Biochemist: This site on adenylate kinase, from the Bacteroidota/Chlorobiota group, mixes greasy side chains with charged ones and exposed backbone. How does a minibinder cover the first while satisfying the rest?

The target is: MNLVLFGPPGAGKGTQAQSVCVEYGLVHLSTGNLFRAHISNETPLGKEVKSILDAGELVPDSIVLNMVKEELQKPAFQKGVVFDGFPRTVAQAEGLQDVMKEVNTSIDAFIMLDVPNDVLVQRLLSRGEGRSDDTEEKIQHRLDVYQKETTPVKGYYESKGTVYSILGIGTVEEVFSRIQSVIDSL

The 69-residue starting binder is: MEELIEKIRRIIKAYVQFADDVDEDPAYSILDEVEERVKGGGEEEFIKIFLEEVEEYNPDLAEFLRRIL

Structure prediction before any mutation:
């Protein structure tokens, strides 16, 4: 079973991803953790990224897709995966489809945490480190950027009939229970 | 100095391509604020102060920048 978990800043996505992995025996795949590890361990892929950045270039999606492909070949992923923070673009989503096909599987569901905008703003304001320059306007801009990035990716998975929106209001346990209802229906 | 700042922007852009624990705009704001505060200083002092500020915002981004810079 292979899932993509998606949610705006302040939605509690990381907590839910971890709970899903524990409950269903899935492995959490964080592209951020992979990328940081490749840089820290100076792997061939990590060195390639540094070389690209030193040359004044942008890092191509093929590098993140190769990291994901290499990771998915590990035996721990036999029961499946929860992708967290990836894909973030339609190009990455298309590349991920190709990667999953190469390993003889597919994405079963794109699960989106849906939290009202005003709730997210209040959560993010209360999380501020007491910085006076954290304003509602700056927070709203971050949420607008998230929405602009998410809309095309959501459309890609909607065309496949695999998008499930989950109300992200309530306790951690209440939100998890809604996610379980979706997963158990697959 | 301009080359260093542009390199840092590319590193941040690369980081958010893989990780969703950082938004570009807050990271760029820290960069702009440190640039203004350290105006006329050397690159070594700039990097030190910038990384200290990033550490408070997101320790993983700070370590990532440390490894690349």
């Amino acid at each position: 079973m292979n899932l993509v978990l998606f949610g705006p800043p302040g939605a509690g996505k990381g907590t839910q991803a971890q709970s899903v992995c524990v409950e269903y025996g899935l492995v959490h795949l964080s592209t951020g953790n992979l990328f940081r590890a490749h840089i820290s361990n100076e792997t061939p892929l990590g060195k390639e990224v540094k070389s690209i950045l030193d040359a004044g270039e942008l890092v191509p999606d093929s590098i993140v897709l190769n990291m994901v492909k290499e990771e998915l070949q590990k035996p721990a992923f036999q029961k499946g995966v929860v992708f967290d923070g990836f894909p973030r673009t339609v190009a990455q989503a298309e590349g991920l489809q190709d990667v999953m096909k190469e390993v003889n599987t597919s994405i079963d569901a794109f699960i989106m945490l849906d939290v009202p905008n005003d709730v997210l703003v209040q959560r993010l304001l209360s999380r501020g480190e007491g910085r006076s320059d954290d304003t509602e306007e700056k927070i709203q801009h971050r949420l607008d950027v998230y929405q602009k990035e998410t809309t095309p990716v959501k459309g890609y998975y909607e065309s496949k009939g695999t998008v499930y929106s989950i109300l992200g209001i309530g306790t951690v346990e209440e939100v998890f229970s809604r996610i379980q209802s979706v997963i158990d229906s697959l | 100095m301009e080359e260093l700042i542009e390199k840092i922007r590319r590193i941040i852009k690369a980081y958010v391509q893989f990780a969703d624990d950082v938004d570009e705009d807050p990271a760029y704001s820290i960069l702009d604020e440190v640039e203004e505060r350290v105006k006329g200083g050397g690159e070594e002092e700039f990097i030190k102060i910038f990384l200290e500020e990033v550490e408070e915002y997101n320790p993983d981004l700070a370590e990532f920048l440390r490894r690349i810079l």

Structural biologist: We can judge each design against the best design so far, beginning with that one. All structures and outcomes here are computed rather than measured, so real binding may differ.

Biochemist: Take the binder edits R to K at position 10, V to L at 16 and D to Y at 21.

Structural biologist: Predicted affinity decreases, and no reliable pose emerges. In the starting binder, R10 hydrogen-bonds to the backbone of target L53, V16's backbone bonds to target R88, and D21 pairs with target R36. Shorter reach at 10 or lost charge at 21 could be responsible.

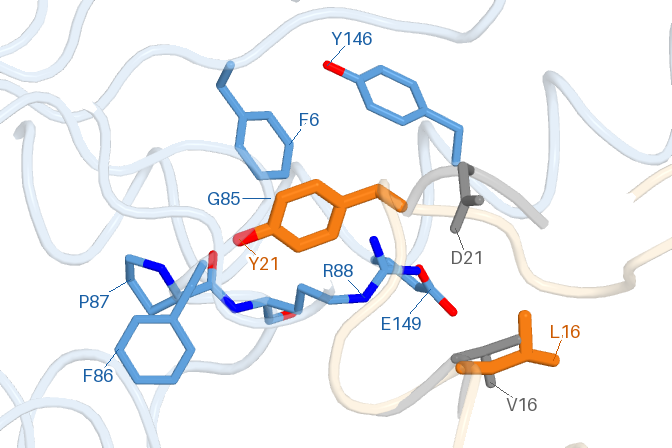
D to Y at 21 and V to L at 16, overlaid on the earlier pose near target F86 and R88, with old side chains gray, new ones orange and target residues blue. Here and below, any dashes link polar atoms that lie close in one sampled model; the discussion ignores those that don't recur across predictions.

Biochemist: What about K to F at position 7, F to L at 18 and I to V at 68?

Structural biologist: These are predicted to weaken binding greatly, leaving the pose uncertain. Binder F18, on helix 1, lies against target F35, V59, I63 and V64, a pocket leucine may underfill. The binder also gives up K7's salt bridge to target D54 and shortens I68, which touches target I39.

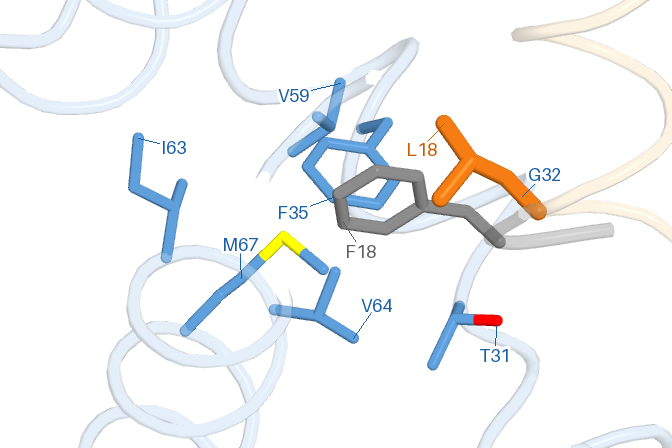
F to L at 18, among target F35, V59, I63 and V64.

Biochemist: And F to L at position 18 with A to K at 19 and E to V at 33?

Structural biologist: Predicted affinity falls sharply, with no dependable pose. The shared edit casts suspicion on leucine without isolating it. Binder A19 grazes target R36 and R88, which could repel a lysine.

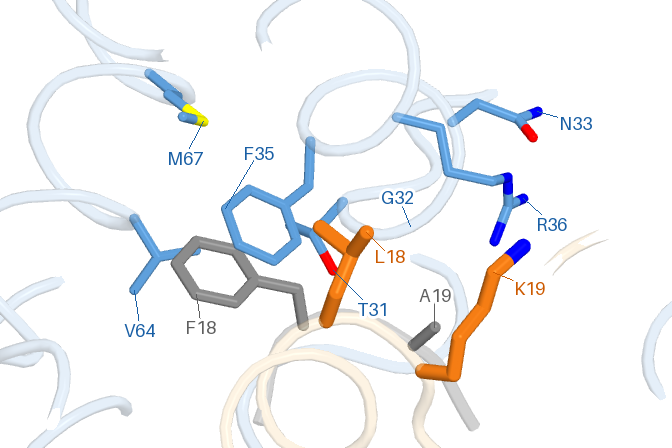
F to L at 18 and A to K at 19, overlaid on the earlier pose near target F35 and R36.

Biochemist: Suppose we take R to E at position 10, Y to F at 15 and Q to E at 17.

Structural biologist: That is predicted to destabilize the complex severely, and its geometry is unclear. Each edit removes a hydrogen-bond donor: binder R10 and Q17 bond to the backbone of target L53 and V59, and binder Y15 to target R36.

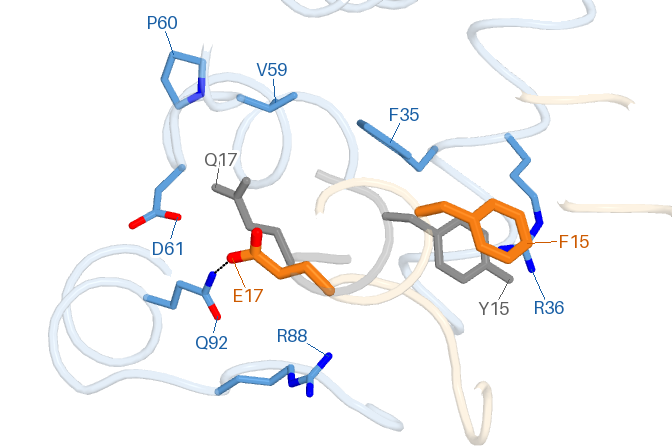
Q to E at 17 and Y to F at 15, near target R36 and V59.

Biochemist: How do V to W at position 16 and D to Q at 20 fare?

Structural biologist: They are predicted to weaken binding, with no trustworthy placement. Glutamine cannot keep binder D20's salt bridge to target K13, though it removes a charge near the acidic target D84. Tryptophan may disturb the backbone bond to target R88.

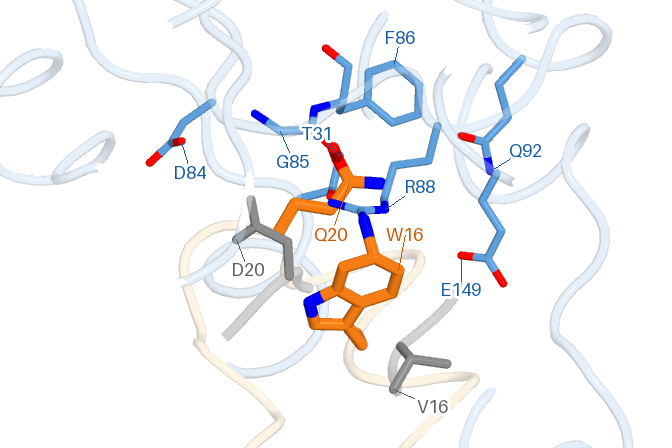
D to Q at 20 and V to W at 16, near target D84 and R88.

Biochemist: What of K to Y at position 7 and D to N at 60?

Structural biologist: Predicted affinity increases, so both carry forward. Binder K7 pairs with target D54 but sits near the positive target K50. Tyrosine hydrogen-bonds to D54 without that repulsion and leans on target L53, a plausible source of the gain. Binder N60 rests on target R36, as the aspartate does.

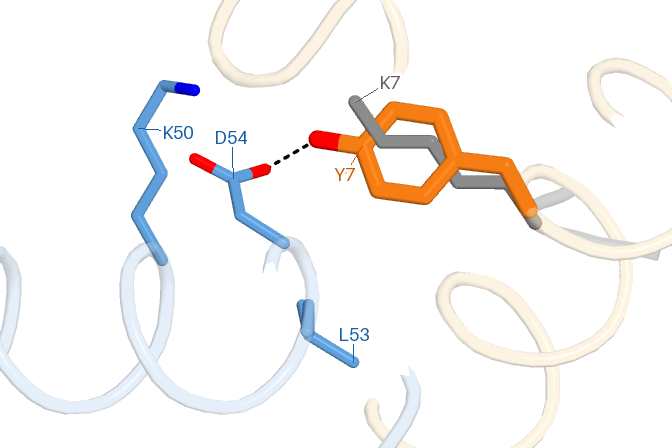
K to Y at 7, beside target K50, L53 and D54.

Biochemist: From there, Y to R at position 15 and E to Q at 33?

Structural biologist: Predicted affinity drops steeply, and the pose is unresolved. Binder Y15 both touches and hydrogen-bonds to target R36, so arginine would bring like charges together. Binder E33's salt bridge to target R131 is also forfeited.

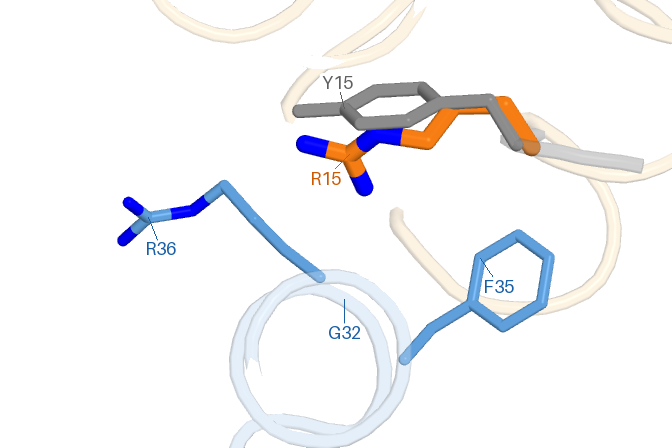
Y to R at 15, near target F35 and R36.

Biochemist: Consider K to W at position 13 and A to P at 19.

Structural biologist: The pair is predicted to weaken binding greatly, without a credible pose. Binder K13 lies along target L58, where a rigid indole may fit poorly. Proline could distort the loop just after binder F18.

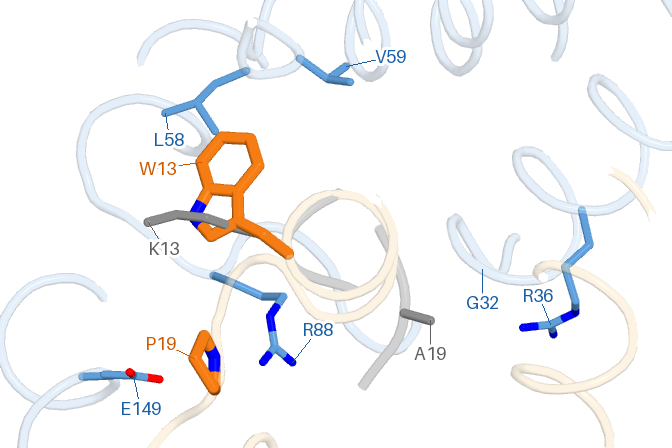
K to W at 13 and A to P at 19, overlaid on the earlier pose near target L58 and R36.

Biochemist: And A to S at position 14 with A to E at 19?

Structural biologist: Again predicted affinity decreases sharply, and the placement is doubtful. Binder A14 nestles against target F35, L53 and V59, poor company for a hydroxyl. Glutamate should suit the target arginines near 19, so any harm there might come from size.

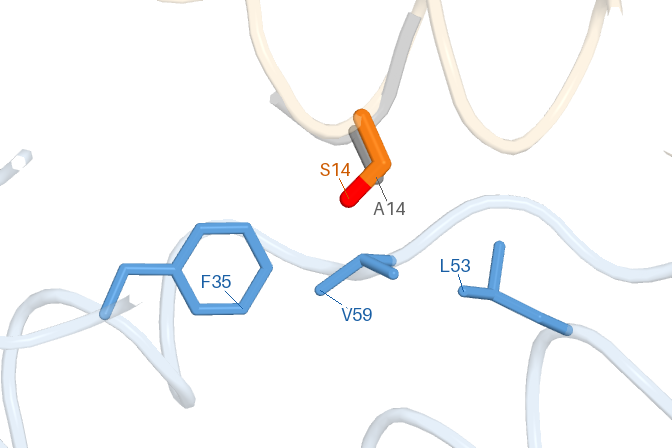
A to S at 14, overlaid on the earlier pose beside target F35, L53 and V59.

Biochemist: What happens with Q to S at position 17 and D to N at 25?

Structural biologist: They are predicted to destabilize the complex greatly, with no settled pose. Serine is probably too short to reach target V59 as glutamine does. Binder D25 only brushes target H141 here.

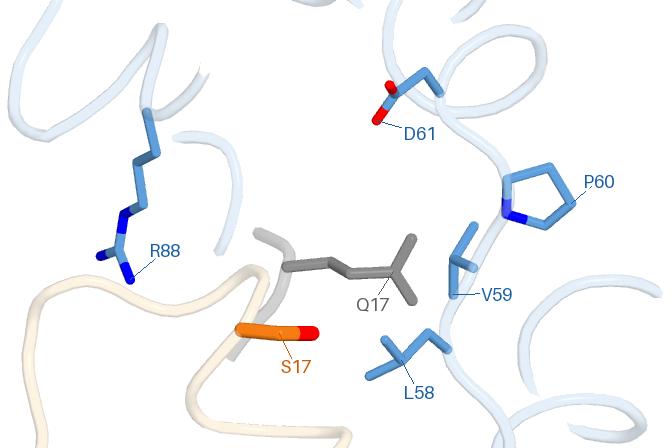
Q to S at 17, near target L58, V59 and P60.

Biochemist: How about E to R at position 6, Q to M at 17 and R to K at 67?

Structural biologist: Predicted affinity is essentially unchanged, so the best design so far stands. Methionine trades the hydrogen bond to target V59 for packing, suggesting that a long neutral side chain suffices. Binder position 6 has no lasting contact either way, and K67 keeps arginine's contacts with target I39 and S40.

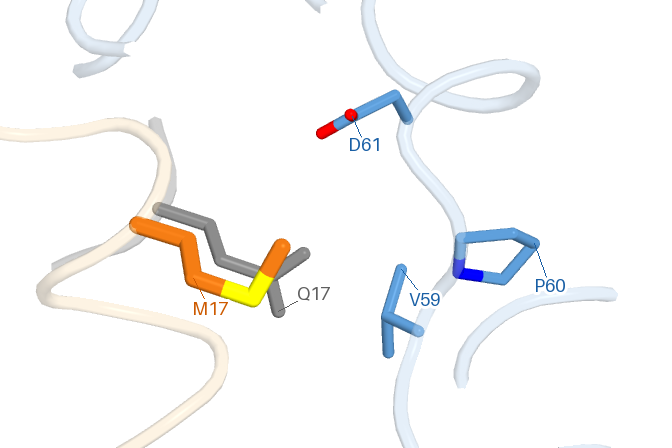
Q to M at 17, beside target V59 and P60.

Biochemist: And E to D at position 33 with R to Q at 67?

Structural biologist: Predicted affinity holds about level, and neither is kept. Binder Q67 still lies on target I39 and S40. Binder positions 33 and 53 both lose salt bridges to target R131, so those look dispensable.

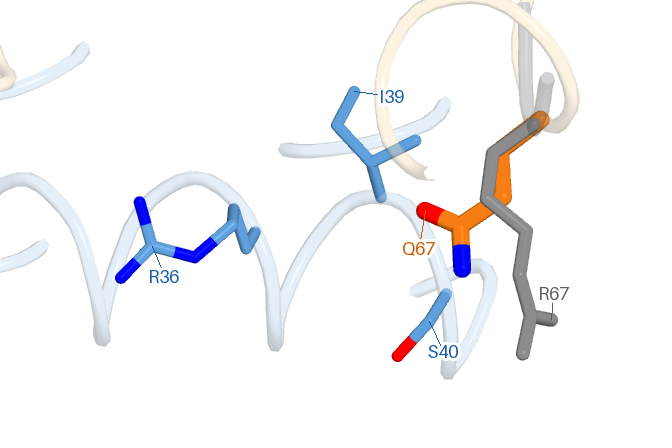
R to Q at 67, near target I39 and S40.

Biochemist: Take V to W at position 16 with A to G at 19.

Structural biologist: A large decrease in affinity is predicted, with no convincing pose. Tryptophan may again upset the backbone bond to target R88, while glycine could loosen the binder's loop.

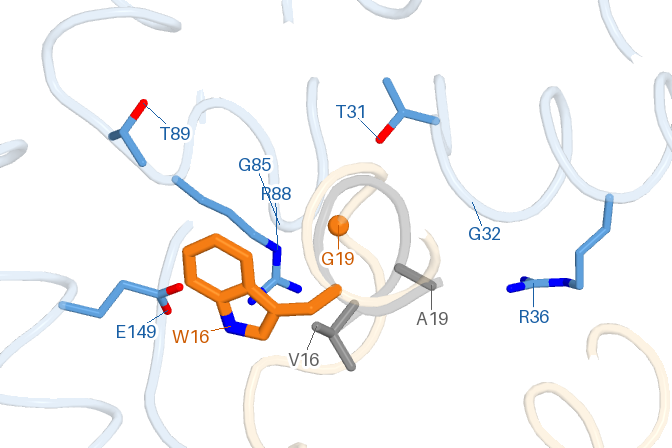
A to G at 19 and V to W at 16, near target G32 and R88.

Biochemist: What about F to V at position 64, R to K at 67 and I to L at 68?

Structural biologist: These helix 4 edits are predicted to stabilize the complex, and all are kept. Binder V64 still touches target F35 but exchanges target I39 for R36. Binder L68 adds target K50 to its I39 contact, and binder K67 gains a salt bridge to target E42. The earlier lysine at 67 lacks that bridge, so the neighboring edits may enable it.

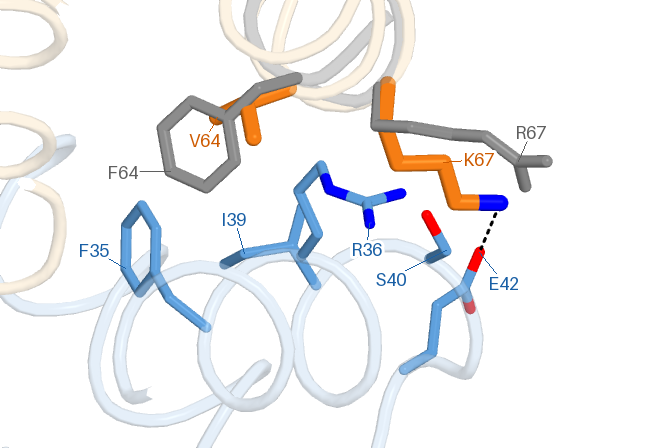
R to K at 67 and F to V at 64, near target F35, I39 and E42.

Biochemist: Then Y to K at position 7, V to T at 16 and L to I at 51?

Structural biologist: Predicted affinity falls a long way, and the pose is uncertain. The binder loses Y7, which now hydrogen-bonds to target K50 and D54. But the starting design docks with lysine there, so threonine at 16 may contribute. Binder L51 has no persistent target contact.

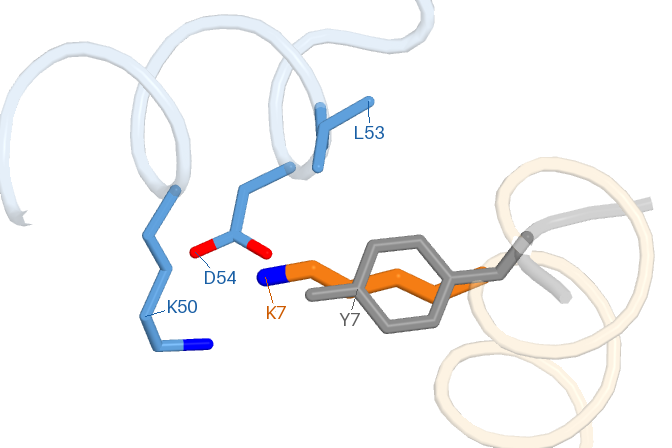
Y to K at 7, overlaid on the earlier pose beside target K50, L53 and D54.

Biochemist: And D to S at position 20, V to S at 64 and K to Q at 67?

Structural biologist: Together they are predicted to weaken binding greatly. Binder S20 touches target G85 and R88 but loses the salt bridge to target K13. Binder Q67 loses the bridge to target E42, and S64 keeps only target F35. These losses probably add up.

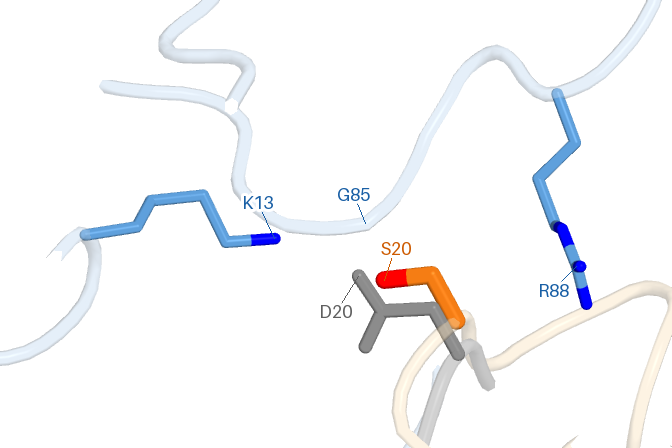
D to S at 20, near target K13, G85 and R88.

Biochemist: What of D to H at position 25, P to E at 26 and E to M at 63?

Structural biologist: The set is predicted to strengthen binding and carries forward. Binder E26 forms a salt bridge with target R142, despite the nearby target D134, where proline has no steady contact. Methionine replaces glutamate's polar bonds to target R36 and S40 with packing, while binder D21 regains its bridge to R36. Binder H25 stays clear of the target. No single edit can take the credit.

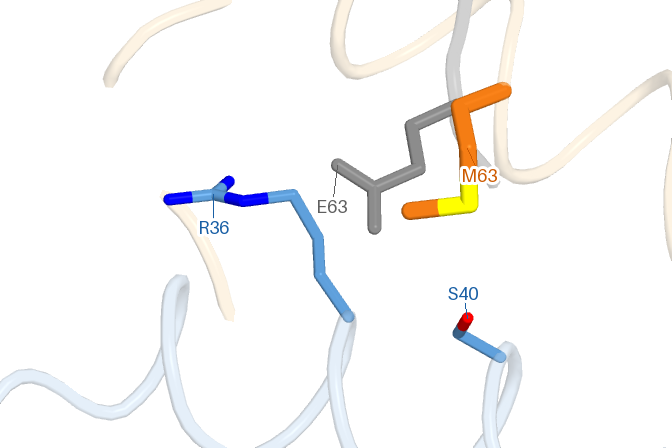
E to M at 63, beside target R36 and S40.

Biochemist: How about A to V at position 14, D to A at 21 and D to N at 23?

Structural biologist: Predicted affinity decreases substantially. Binder V14 adds contact with target F35, but binder F18 loses target V59, which suggests crowding. Target R36 loses both its salt bridge with binder D21 and its hydrogen bond with binder Y15. Position 23 remains peripheral.

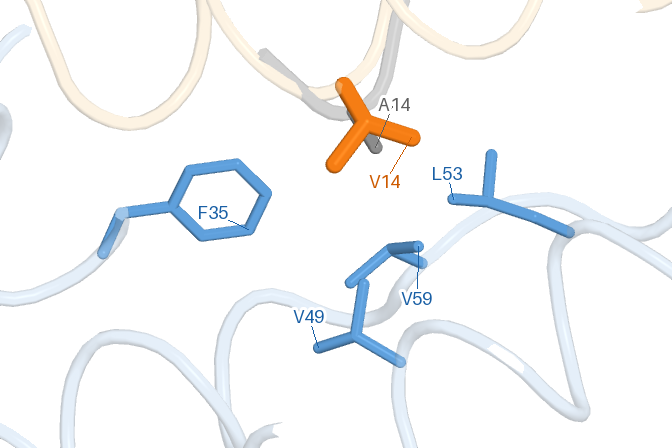
A to V at 14, among target F35, V49, L53 and V59.

Biochemist: Which design is best overall?

Structural biologist: The one combining Y7, H25, E26, N60, M63, V64, K67 and L68. Its interface is confidently modelled, and its predicted affinity is far above the start's.

Its sequence is: MEELIEYIRRIIKAYVQFADDVDEHEAYSILDEVEERVKGGGEEEFIKIFLEEVEEYNPNLAMVLRKLL

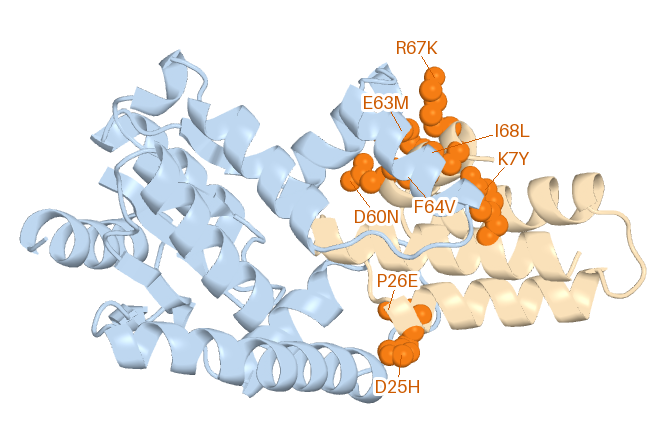
The final complex, with the target pale blue, the binder pale orange and side chains that differ from the start as orange spheres.

Biochemist: So what does this target want?

Structural biologist: The predictions favor a first helix that sets F18 against target F35, V59 and V64, with a small A14 alongside. They favor hydrogen-bonding side chains at binder positions 7, 10 and 15, valine at 16, alanine at 19, and glutamine or methionine at 17. Acids at binder positions 20, 21 and 26 meet target K13, R36 and R142. On helix 4, nonpolar M63, V64 and L68 cover the target surface from F35 to S40, with binder K67 reaching target E42.

They disfavor shrinking binder F18, replacing residue 14, 16 or 19, placing positive charge beside target R36, and neutralizing binder D20 or D21. Since the edits all come in groups, each preference is an inference.